# Fitting an antibody to an acidic face of ribonucleotide reductase

This site asked an antibody to cover several carboxylates, which are costly to strip of water unless they receive a hydrogen bond or countercharge, while also matching the nonpolar side chains among them. It spanned helix, strand and loop residues of an alphaproteobacterial ribonucleoside-diphosphate reductase.

Target sequence: MTSTARTRLPHRRPVVTEKIDAFGKALFISAGLDPATGQVQEVFFAGGKEGSAMDAIMADVGVVISVALQHGVPAEALARSIARIPLSPLRPEDLDGRPVATVPASPVGATLDWIIEIGATAKESGHG

Starting antibody Fv: VH: QITLKESGPTLVKPTQTLTLTCTVSGFSLLSANMHWIRQPPGKALEWLGVIKPDDDTTYNAAFMSRLTITKDNSKNQVVLTMNNMDPVDTATYYCARDRLYSKYLAYWGQGTLVTVSS VL: DIQMTQSPSSLSASVGDRVTITCKASQDIDDDLAWYQQKPGKAPKLLIYDASNLNTGVPDRFSGSGYGTDFTFTISSLQPEDIATYFCQQYDELPLTFGQGTKLEIK

All structures were predicted, and each effect came from comparing computed interfaces rather than from measurement. Residues were numbered sequentially along each chain, not by an antibody convention. Each design was built on and compared with the best so far, called the reference.

## 1. Heavy-chain Tyr107His

Heavy-chain Tyr107His, in CDR-H3, was predicted to weaken binding greatly. The tyrosine had hydrogen-bonded to target Glu117 and Thr121 and rested against Glu117 and Glu124, all helical residues. The mutant could not be placed reliably, so its contacts were unknown, but histidine may have been too short to replace the phenolic hydroxyl.

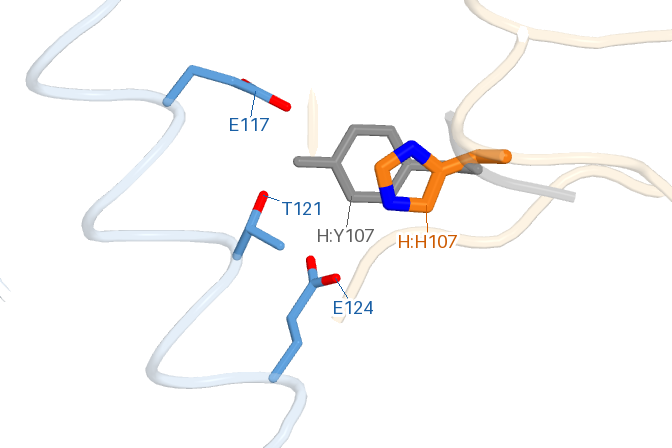
Heavy-chain Tyr107His, with the old side chain gray, the new one orange, and target Glu117, Thr121 and Glu124 blue. Throughout, dashed lines are the polar contacts of just the one model drawn; the text goes by what most predictions agree on, which may be fewer bonds.

## 2. Light-chain Thr56Leu

Predicted binding was stronger with light-chain Thr56Leu, in CDR-L2, and this design became the reference. Threonine had touched only target Thr121, whereas leucine also reached Val16, Leu33 and Ala122. The larger side chain probably buried more of this mostly nonpolar patch between strands and helix. Elsewhere, light-chain Asp32 gained a salt bridge to target Lys19.

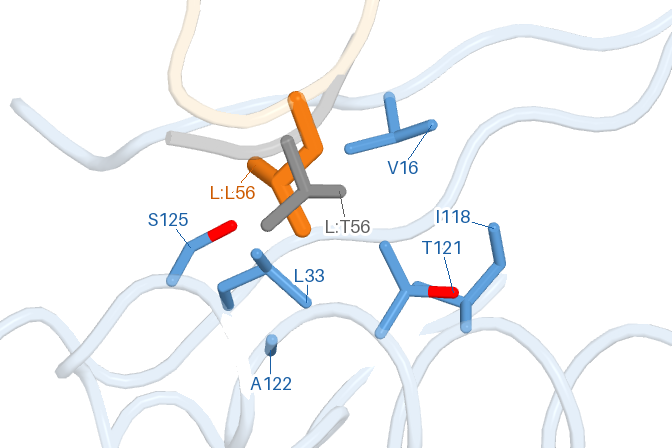
Light-chain Thr56Leu among target Val16, Leu33, Thr121 and Ala122.

## 3. Heavy-chain Asp56Glu and Arg99Val

Together, heavy-chain Asp56Glu and Arg99Val lowered predicted affinity. Neither acid at position 56, in CDR-H2, contacted the target consistently. In CDR-H3, valine only grazed target Glu117, with which arginine had formed a salt bridge. Heavy-chain Tyr101 also lost its contacts with target Pro104 and Asp113, gaining a hydrogen bond to the Ala110 backbone. The missing charge was a plausible cause, although the two mutations were not separated.

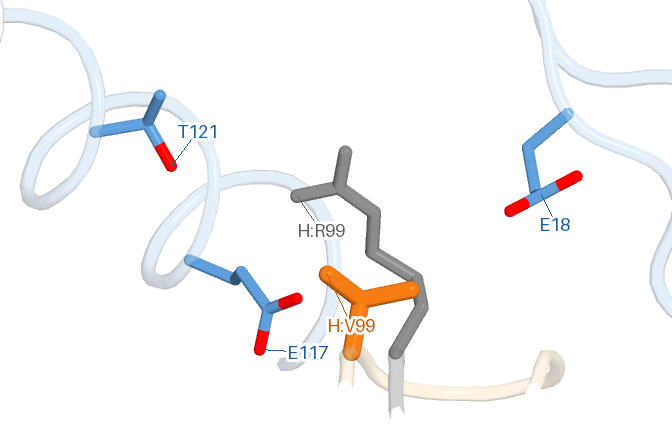
Heavy-chain Arg99Val near target Glu18, Glu117 and Thr121.

## 4. Heavy-chain Leu100Val and light-chain Leu56Thr

Combining heavy-chain Leu100Val with light-chain Leu56Thr was expected to hurt severely, and no dependable binding geometry emerged. The CDR-H3 leucine had lain against target Asp113 and Glu117, while the light-chain leucine had covered the patch around target Val16. Since the starting antibody had docked with that same threonine, shortening heavy-chain Leu100 probably contributed.

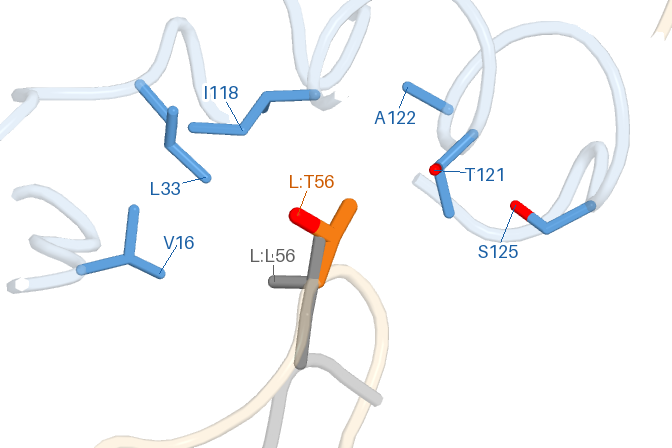
Light-chain Leu56Thr beside target Val16, Leu33, Thr121 and Ala122.

## 5. Heavy-chain Pro53Leu and Arg97Tyr

Predicted binding was far weaker after heavy-chain Pro53Leu and Arg97Tyr. In the reference, the CDR-H2 proline touched target Leu87 and the CDR-H3 arginine formed a salt bridge with target Glu117. Tyrosine could not supply that charge, but the new complex was too uncertain to interpret, and this design alone could not apportion the loss.

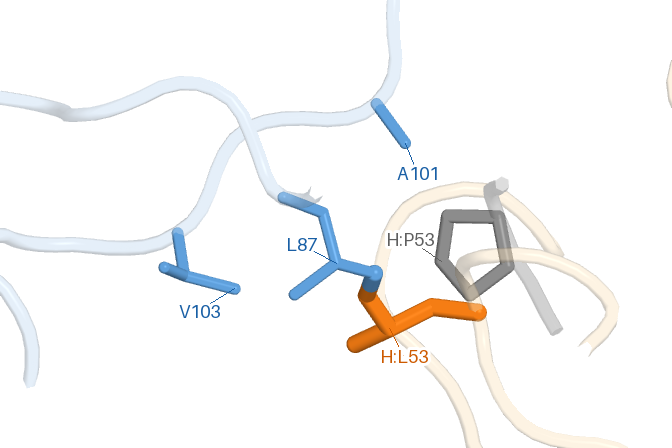
Heavy-chain Pro53Leu with target Leu87, Ala101 and Val103.

## 6. Heavy-chain Arg99Phe

Heavy-chain Arg99Phe was predicted to weaken binding. The ring packed against target Glu18, Trp114 and Glu117, but the salt bridge to Glu117 was gone. Heavy-chain Tyr107 also lost its hold on Glu117, and heavy-chain Tyr104 its packing against Glu18. As with valine, a nonpolar group seemed a poor substitute for a cation between two carboxylates.

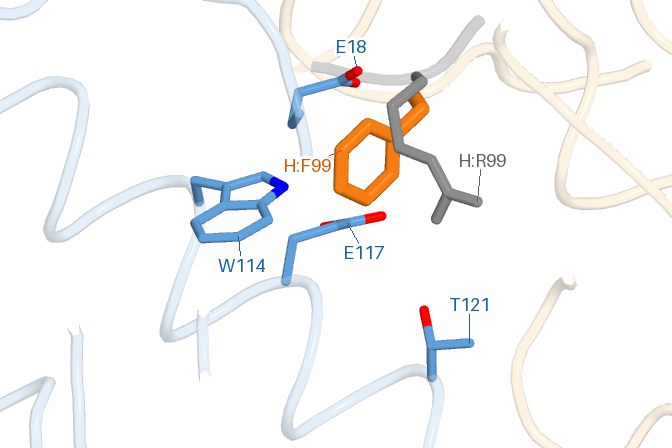
Heavy-chain Arg99Phe amid target Glu18, Trp114, Glu117 and Thr121.

## 7. Light-chain Tyr49Asn and Asp50Asn

Light-chain Tyr49Asn and Asp50Asn raised predicted affinity, and both joined Leu56 in the reference. The framework tyrosine had hydrogen-bonded to the backbone of target Thr17 and packed against Glu18, whereas Asn49 only brushed them. In CDR-L2, Asp50 had held a negative charge near target Glu18, while neutral Asn50 leaned on Lys19. Heavy-chain Arg99 gained packing and a salt bridge with Glu18. Relief of repulsion was a reasonable explanation, though the credit belonged to the pair.

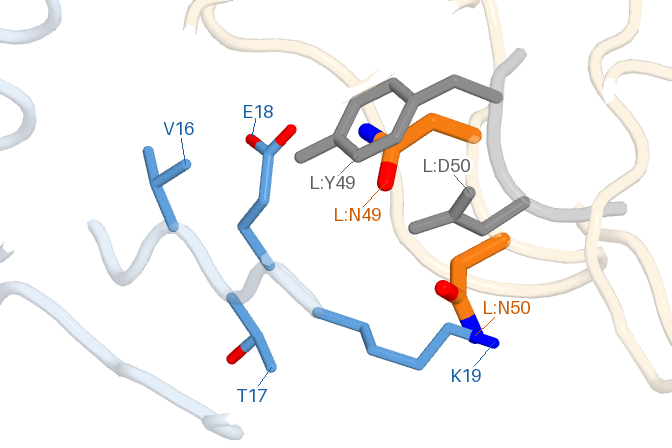
Light-chain Tyr49Asn and Asp50Asn along target Val16, Thr17, Glu18 and Lys19.

## 8. Heavy-chain Thr58Arg

Heavy-chain Thr58Arg left predicted binding essentially unchanged and was not kept. Neither side chain at this CDR-H2 position made a lasting contact with the target. Even against an acidic surface, positive charge apparently offered little without a partner in reach.

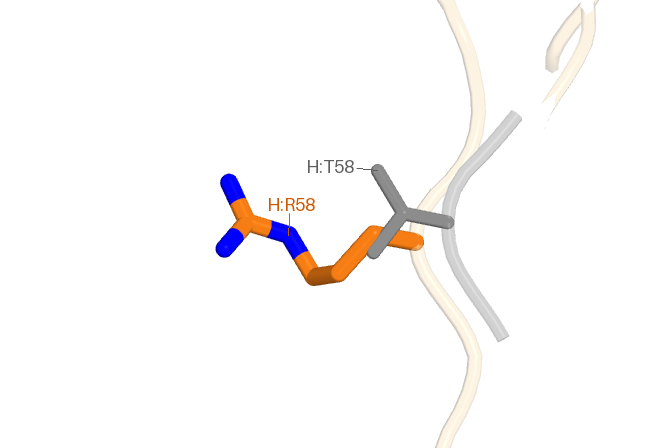
Heavy-chain Thr58Arg, with no target residue near enough to draw.

## 9. Heavy-chain Arg97Thr

Predicted affinity fell sharply with heavy-chain Arg97Thr. A short, neutral threonine could not reproduce the salt bridge to target Glu117, and the antibody no longer adopted a credible pose. Together with the earlier design containing Arg97Tyr, this suggested that the ion pair anchored the interface.

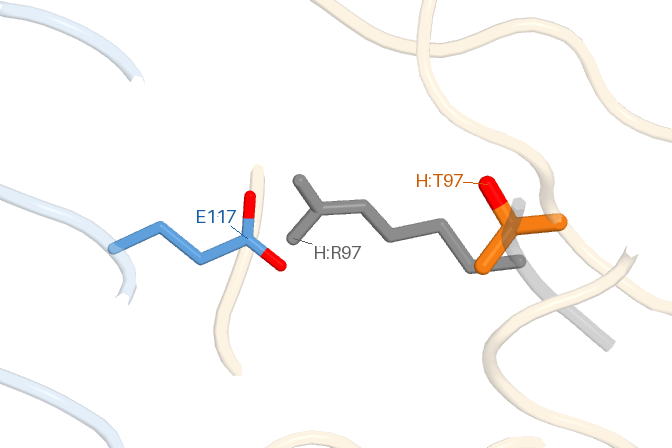
Heavy-chain Arg97Thr opposite target Glu117.

## 10. Heavy-chain Pro53Phe

Heavy-chain Pro53Phe was expected to hurt binding badly. Proline had sat against Leu87 in a target loop, and no trustworthy placement showed what phenylalanine did instead. The bulky, rigid ring may have crowded that loop or distorted CDR-H2.

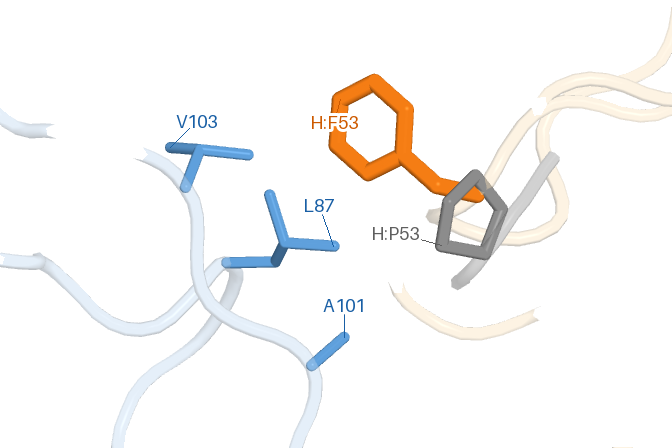
Heavy-chain Pro53Phe near target Leu87, Ala101 and Val103.

## 11. Heavy-chain Pro53Leu

With heavy-chain Pro53Leu alone, predicted affinity was about the same, so the reference kept proline. Leucine retained the contact with target Leu87 and added Ala101. Perhaps offsetting this, heavy-chain Asp54 lost its packing against target Ser88, and heavy-chain Arg99 lost its salt bridge to target Glu18 and hydrogen bond to Thr121. Tolerance of leucine pointed to Arg97Tyr as the likelier problem in design 5.

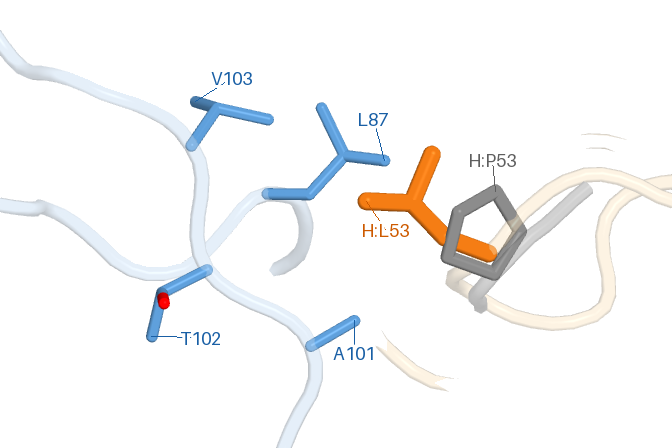
Heavy-chain Pro53Leu beside target Leu87, Ala101, Thr102 and Val103.

## 12. Light-chain Leu56Thr

On its own, the light-chain reversion Leu56Thr weakened predicted binding. Threonine touched only target Ala122, giving up Val16, Leu33 and Thr121. This agreed with design 2 and supported the idea that the patch needed leucine's nonpolar reach.

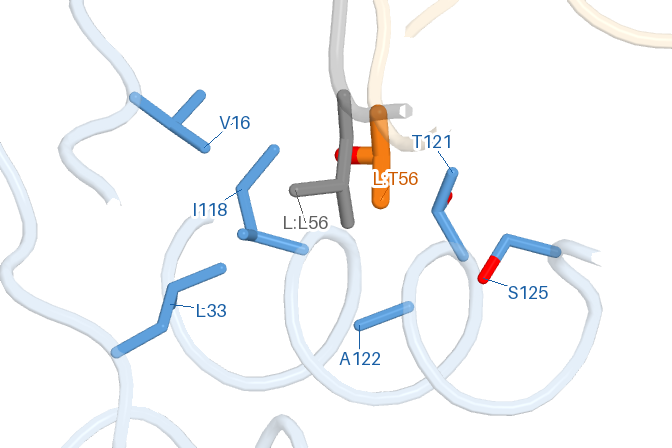
Light-chain Leu56Thr facing target Val16, Leu33, Thr121 and Ala122.

## 13. Heavy-chain Tyr101Val

Predicted binding was much weaker with heavy-chain Tyr101Val, in CDR-H3. Tyrosine had packed against target Ile20, Pro104, Ala110 and Asp113, hydrogen-bonded to Asp113, and shared a backbone hydrogen bond with Asp21. Valine kept only Ile20, and heavy-chain Arg99 and Leu100 also lost contacts. New hydrogen bonds from heavy-chain Ser102 to target Glu18 and the Lys19 backbone evidently could not make up for the missing ring and hydroxyl.

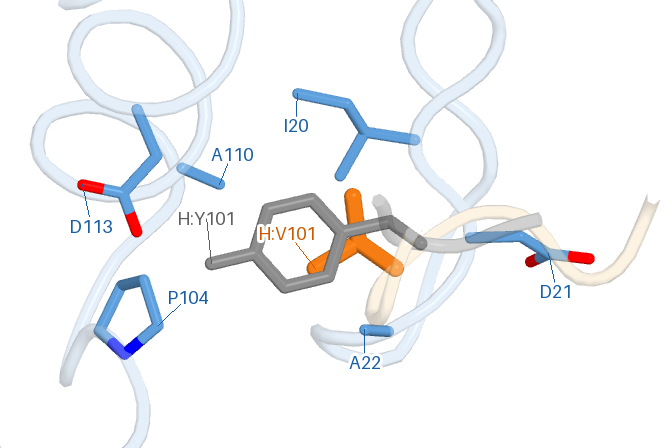
Heavy-chain Tyr101Val among target Ile20, Asp21, Pro104, Ala110 and Asp113.

## 14. Heavy-chain Tyr104Leu

Heavy-chain Tyr104Leu, in CDR-H3, was predicted to strengthen binding and entered the reference. Its own contacts did not explain this, since tyrosine had packed against and hydrogen-bonded to target Glu18, which leucine scarcely reached. However, light-chain Asn49 and Asn50 gained hydrogen bonds to the target backbone at Thr17 and Lys19, respectively, while light-chain Asn53 lost its bond to Thr17 and heavy-chain Arg99 its bond to target Thr121. The smaller residue may have let the light chain settle better against the strand.

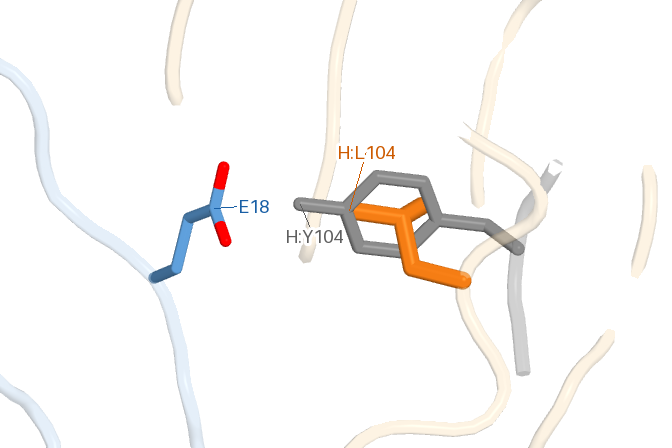
Heavy-chain Tyr104Leu next to target Glu18.

## 15. Heavy-chain Tyr101Ile

Heavy-chain Tyr101Ile gave lower predicted affinity and was not kept. Isoleucine touched target Ile20 and Ala110 but lost Pro104, Asp113 and the backbone bond with Asp21. Heavy-chain Leu100 lost its helix packing, light-chain Asn50 lost its bond to target Lys19, and light-chain Asp32 came near the like charge of target Asp21. Like valine, isoleucine seemed to lack the length and polar tip suited to this position.

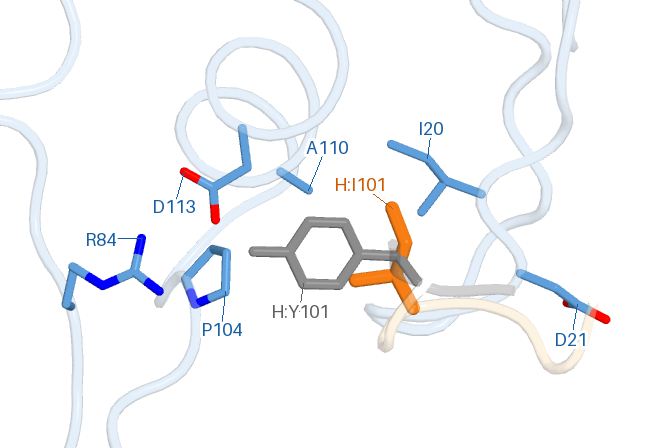
Heavy-chain Tyr101Ile with target Ile20, Asp21, Pro104, Ala110 and Asp113.

## What the predictions favored

Design 14 was the best overall, carrying heavy-chain Tyr104Leu and light-chain Tyr49Asn, Asp50Asn and Thr56Leu. Its predicted binding was far stronger than that of the starting antibody, although confidence in the modelled interface was moderate.

Final sequences: VH: QITLKESGPTLVKPTQTLTLTCTVSGFSLLSANMHWIRQPPGKALEWLGVIKPDDDTTYNAAFMSRLTITKDNSKNQVVLTMNNMDPVDTATYYCARDRLYSKLLAYWGQGTLVTVSS VL: DIQMTQSPSSLSASVGDRVTITCKASQDIDDDLAWYQQKPGKAPKLLINNASNLNLGVPDRFSGSGYGTDFTFTISSLQPEDIATYFCQQYDELPLTFGQGTKLEIK

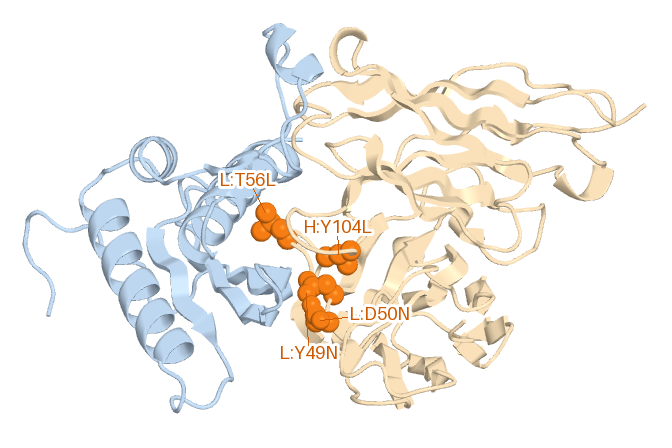
The final complex, with the target pale blue, the antibody pale orange and the side chains that differ from the start as orange spheres.

The predictions favored an interface carried by CDR-H3. Heavy-chain Arg97 and Arg99 supplied countercharges for target Glu117 and Glu18, and heavy-chain Leu100 packed along the helix. Heavy-chain Tyr101 and Tyr107 combined aromatic packing with hydrogen bonds to target Asp113 and Glu117, respectively.

Around that core, the preferred features were leucine at light-chain position 56 for the nonpolar patch, a pair of neutral amides at light-chain positions 49 and 50 for the strand backbone, and leucine rather than tyrosine at heavy-chain position 104. Heavy-chain position 53 accepted proline or leucine, but not phenylalanine. The predictions argued against removing either arginine, shortening the core tyrosines or light-chain Leu56, and probably against leaving an acid beside target Glu18.